Target, a bacterial PIN domain-containing protein: MFISKRFMKRKVYIETSVISYVTARPSKTILGAAHQQLTLAWWETRSQYDLVVSELVLRECGAGNPDAAKKRLTVLHDVPLILITEQALKIANSLIEKGIVLAKAAEDALHIAIATVHGVDYLLT

Starting minibinder: HESEEVKEFKEEAKWFLDRAEAAVEATGDPEVENLYEELKTLFKEMVKAIEEGDEEATKKLKELEPRLLKILYKLAPYIFLIPFKN

Predicted complex (target, then binder):
Amino acid sequence: MFISKRFMKRKVYIETSVISYVTARPSKTILGAAHQQLTLAWWETRSQYDLVVSELVLRECGAGNPDAAKKRLTVLHDVPLILITEQALKIANSLIEKGIVLAKAAEDALHIAIATVHGVDYLLT
Amino acid sequence: HESEEVKEFKEEAKWFLDRAEAAVEATGDPEVENLYEELKTLFKEMVKAIEEGDEEATKKLKELEPRLLKILYKLAPYIFLIPFKN
């Protein structure tokens, strides 16, 4: 079935911190609370976009406190999953080897690499 | 020597400031630049109030909060979505 390009939405890669803000209890700090409010306000507009998460984001959302992880995974239930490819692993390793990303930030390099390979339009962090 | 409260505020503020600065560079929009400059000024006022830490400072922070939210809501369309270009 052919789908017209006029219905193609921009693709947004969702990072774990966004899901954490959407599901977290109210922050006690002024800036933390403001960050949560703004993230929730954006989240309510998400139908304008095609949201994706990677296997890496899913793993991060499933970690930590079990009750908090369950809330994060519930939010992701209907969000399409994109896979970690060998090309993404090569790109991530290259970023670290070239010194563009520190080795201790290897997960950040992998997020960037996955987003690059899948041609997302935006990163939401 | 900074208090833990000041350190926490500055850490949280960095997320907003870095994103607003990037938005200024990406858009070249004078309105976005004005919002960024206002945000920087506001954060400096808030740091001073946190450093003072007395009842007058607490009252000042509450007075600044509505202005903070107004600035941040205007910046929101620019600071959450980071263009991912090849």

All structures and outcomes here are computed, and none has been checked by experiment.

## Design 1

What does F16A, in the binder's first helix, do to binding?

Result: A large predicted loss. F16 rests against target H35, whereas alanine makes no lasting contact. The aromatic ring probably fills space that a methyl group cannot.

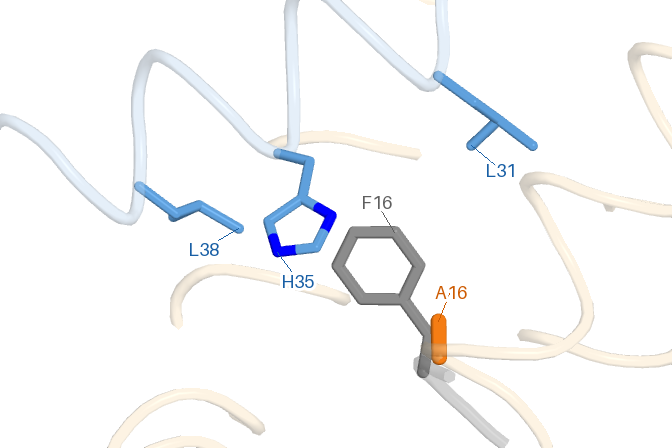
F16A near target L31, H35 and L38, with the old side chain gray, the new one orange and target residues blue. Each close-up shows one of several predicted models, with close polar atoms joined by dashes; the description keeps to bonds found in a majority of the models.

## Design 2

How does the starting design respond to E65L in helix 3 and F84W in the C-terminal loop?

Result: Predicted affinity is lower. L65 only grazes target I30. W84 keeps most of phenylalanine's packing, including target I112, A115 and V120, and hydrogen-bonds to target T116. These contacts do not explain the loss.

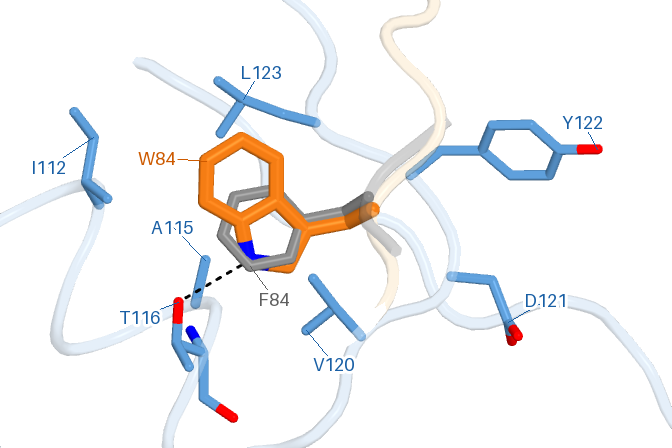
F84W beside target I112, A115, T116 and V120.

## Design 3

What follows from E8K/E12M/F80W/F84M?

Result: The design is predicted to bind far worse than the start. M12 gives up glutamate's hydrogen bond to target T29, and M84 no longer reaches target I112 or T116. Either may contribute, although K8 also leaves the interface and W80 adds bulk near target T39.

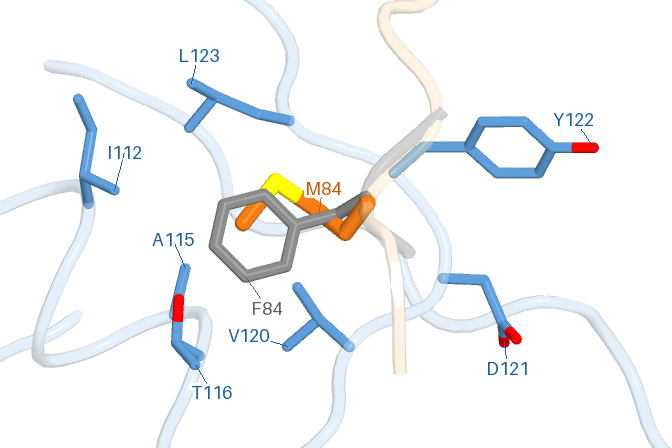
F84M with target I112, A115, T116 and Y122.

## Design 4

How does R19Q/L68V/I82S/P83R compare with the start?

Result: Predicted binding is about the same, so the start remains the current lead. Q19 loses the hydrogen bond to target T125, V68 withdraws from target L31, and the binder's short strand loses its backbone bond from position 82 to target L123. New packing of F16 on target L31 and A34 may compensate.

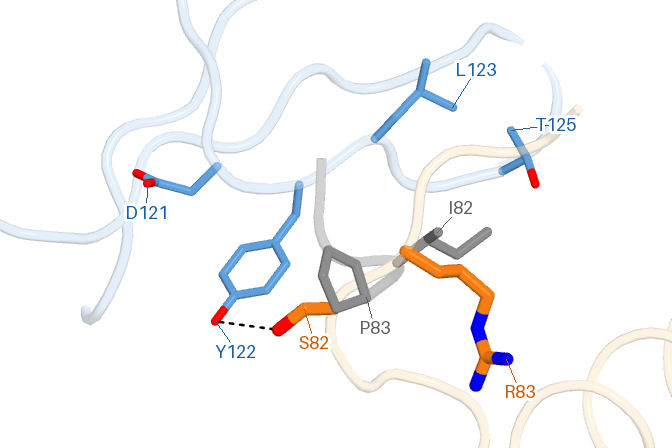
I82S/P83R alongside target Y122 and L123.

## Design 5

What happens with E12Y/W15S/F80N/L81W?

Result: A large predicted loss, with no reliable pose from which to read contacts. In the current lead, W15 and F80 cover target H35, while L81 sits among target V12, W42, Y49, Y122 and L124. Small polar replacements may strip away packing, and tryptophan may crowd the site of L81.

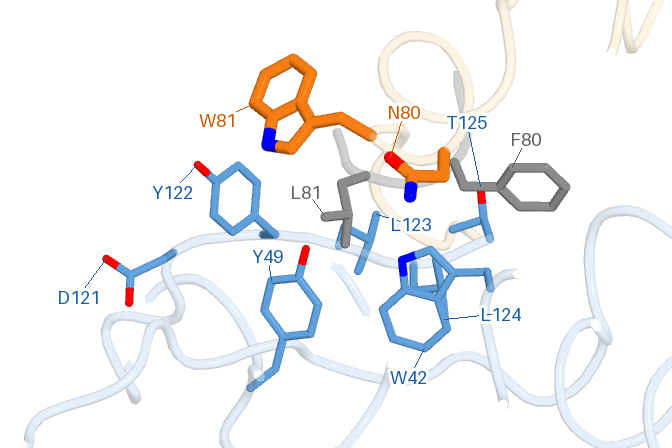
L81W/F80N, overlaid on the earlier design's pose, near target W42, Y122 and L124.

## Design 6

What is the effect of E8G/F9V/E65R/L72K, in helices 1 and 3?

Result: These changes are predicted to impair binding severely, and the pose is again uncertain. F9 had packed against target L31, and L72 against target L38. Shrinking one and charging the other plausibly weakens these hydrophobic contacts, while glycine may loosen the helix.

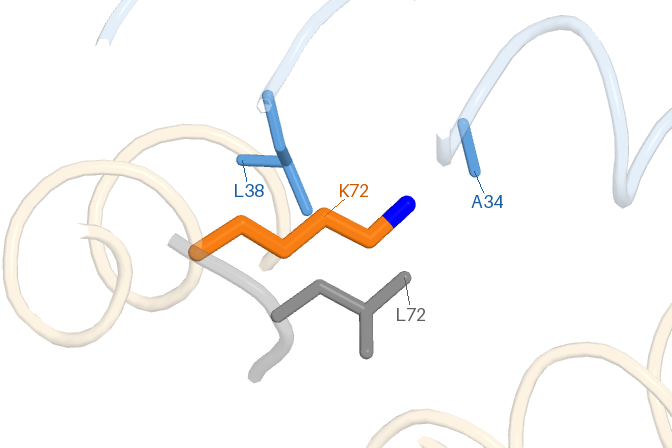
L72K near target A34 and L38.

## Design 7

How does F9Y/F84R fare?

Result: It is predicted to bind worse than the current lead. Y9 still meets target L31. R84 hydrogen-bonds to the backbone of target V120 but abandons target I112, A115, T116 and Y122, suggesting that a charged chain suits this largely nonpolar patch poorly.

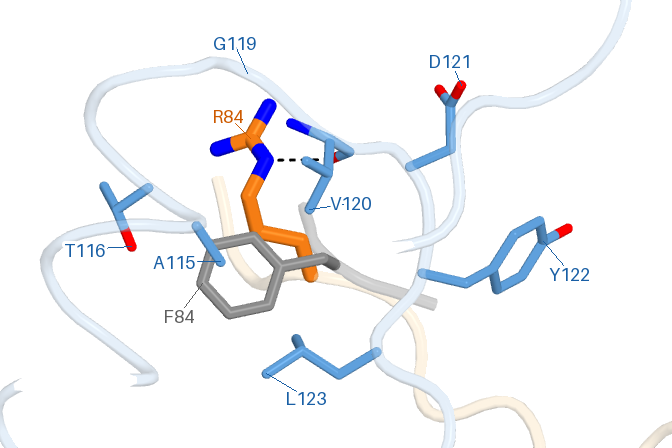
R84 of F84R with target A115, T116, G119 and V120.

## Design 8

What does pairing W15Y with F84I do?

Result: A predicted gain, making this the current lead. Y15 stays on target H35 and adds packing and a hydrogen bond to the backbone of target T125, plausibly through its hydroxyl. I84 loses target I112 but keeps A115, T116, V120 and Y122, so a compact hydrophobic group seems sufficient. The credit cannot be divided between the two.

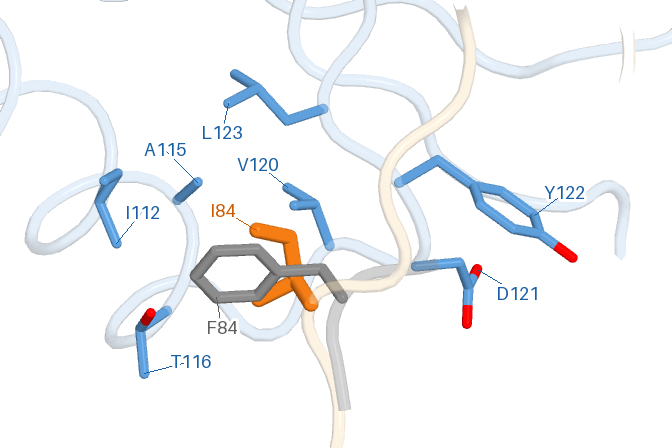
F84I among target A115, T116, V120 and Y122.

## Design 9

Starting from the current lead, what does E8Q/Y15W/Y73M/A76Q do?

Result: Predicted affinity barely moves, and the changes are not kept. Restoring W15 removes that position's contacts with target T125, and M73 loses target A41. Q76 adds a hydrogen bond to the backbone of target L38, which may offset those losses.

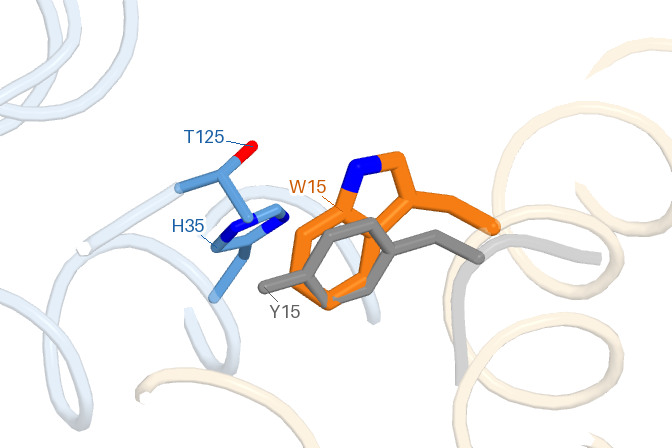
Y15W beside target H35 and T125.

## Design 10

Does Y73F, in helix 3, alter binding?

Result: Predicted binding is essentially unchanged, and the current lead stays. Both rings pack against target L38 and A41, so the hydroxyl appears dispensable.

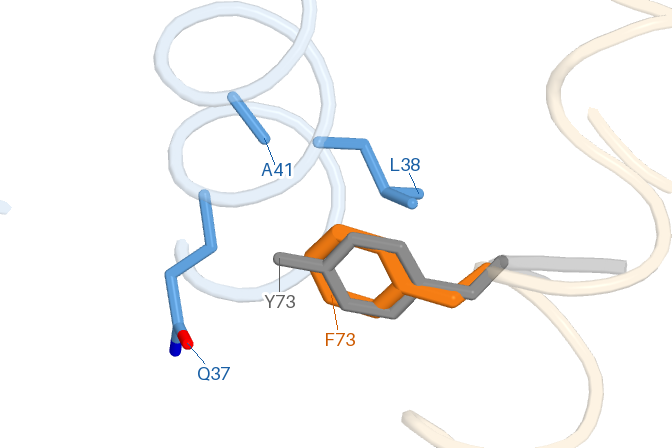
Y73F with target Q37, L38 and A41.

## Design 11

What about K85N, in the C-terminal loop?

Result: This single change is predicted to improve binding and joins the current lead. Lysine had no persistent target contact. Asparagine packs against target T116 and hydrogen-bonds to the backbones of target T116 and V120. Its short amide seems well placed for the point where the target's helix gives way to a loop.

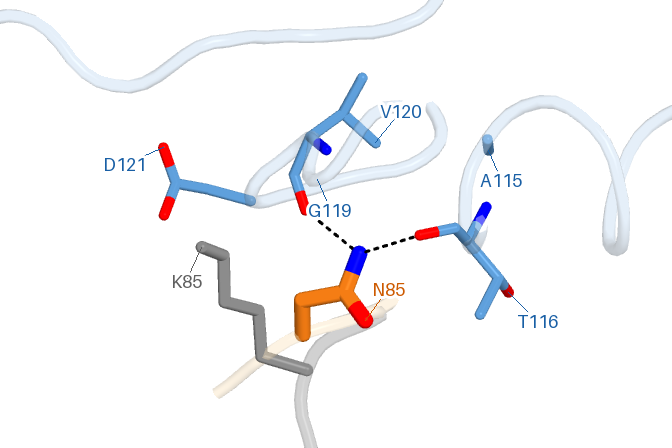
K85N near target T116, G119 and V120.

## Design 12

How does the current lead respond to F16M/I79L/F80M/I84Q?

Result: Predicted affinity is much lower. M16, M80 and the unchanged Y15 all lose contact with target H35, and Y15 also leaves target T125. Polar Q84 no longer packs against target A115 or T116. Uncovering either patch could account for the loss.

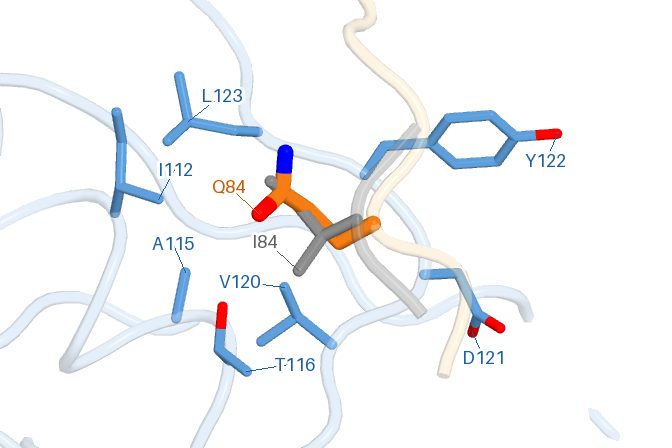
I84Q with target A115, T116, V120 and Y122.

## Design 13

What does E65I do on its own?

Result: There is no appreciable predicted change, so it is not adopted. Isoleucine reaches target I30, which glutamate did not, but binder L69 loses target Q37. Extra hydrophobic contact here apparently brings no net benefit.

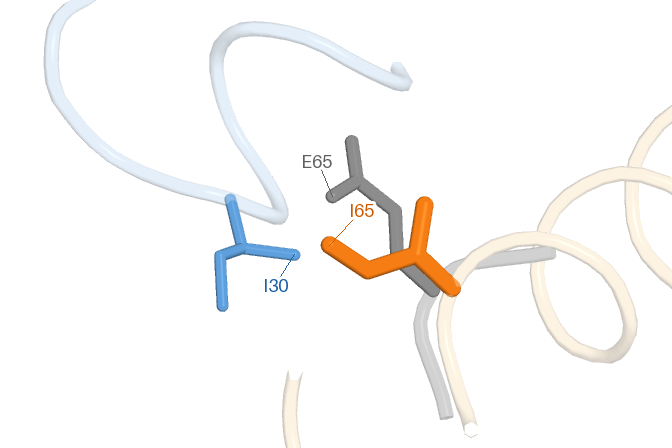
E65I beside target I30.

## Design 14

What comes of E37Q/L69M/F80L/N86Q?

Result: The design is predicted to bind better and becomes the current lead. L80, at the end of helix 3, trades target H35 and T39 for W42 while keeping L38, and Y15 gains a hydrogen bond to target H35. M69 and Q86 preserve their predecessors' contacts, and binder Q37 stays off the interface. Repacking around L80 is a plausible cause, though it is not isolated.

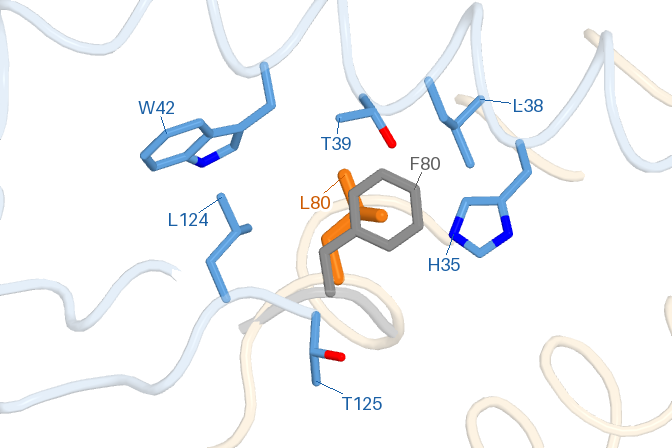
F80L among target H35, L38, T39 and W42.

## Design 15

How does F16Y/E65R/L68K/A76L compare with the current lead?

Result: A large predicted loss. Y16 hydrogen-bonds to target H35 instead of packing on it, and L76 extends to target A41 and W42. However, binder F9 loses target L31, and binder E12 loses target T29. The tyrosine may displace helix 1, or the two positive charges may sit badly near target I30 and L31.

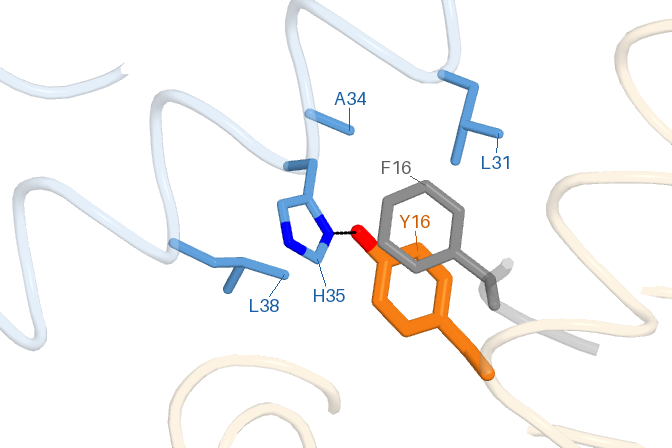
F16Y with target L31, A34, H35 and L38.

## Design 16

What is the effect of E12Y/A76L?

Result: Predicted affinity stays about level, and the current lead is retained. Y12 exchanges the hydrogen bond to target T29 for bonds to target Y21 and H35, while L76 again reaches target A41 and W42. Binder R19 loses its bond to target T125, so gains and losses may cancel. This suggests that A76L alone did not cause the loss in design 15.

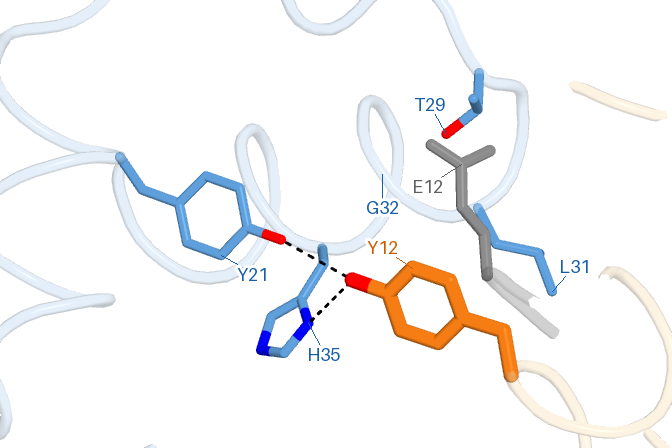
E12Y among target Y21, T29, L31 and H35.

## What the predictions favor

Design 14 is the best overall and is predicted to bind far better than the start. It carries W15Y/E37Q/L69M/F80L/F84I/K85N/N86Q.

Final sequence: HESEEVKEFKEEAKYFLDRAEAAVEATGDPEVENLYQELKTLFKEMVKAIEEGDEEATKKLKELEPRLMKILYKLAPYILLIPINQ

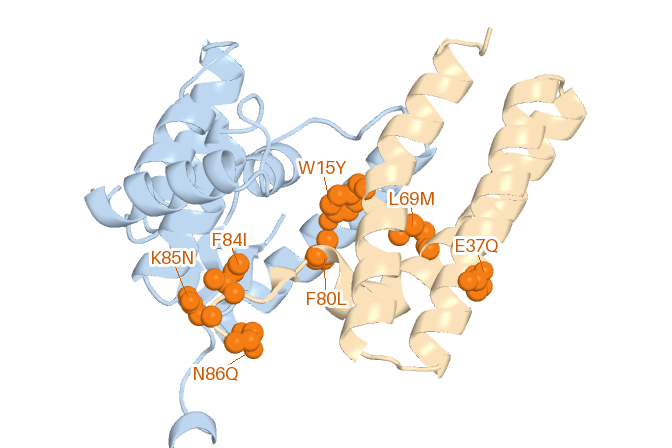
The final complex, with the target pale blue, the binder pale orange and side chains that differ from the start as orange spheres.

Along the target's helix, the predictions favor hydrophobic cover: binder F9 and F43 on target L31, F16 on target H35, and L72, an aromatic residue at 73 and L80 on target L38. Binder Y15 adds hydrogen bonds to target H35 and T125.

At the target's strand, the best design pairs its backbone with target D121, L123 and T125, and sets L81 against target W42, Y122 and L124. The predictions favor a compact hydrophobic residue such as isoleucine at binder position 84, followed by asparagine to bond with the target backbone around T116 and V120.

Avoid cutting F16 down to alanine. On weaker evidence from combined changes, also avoid long polar side chains or tryptophan at binder position 84, and positive charges at 65, 68 and 72, near the target's hydrophobic helix face.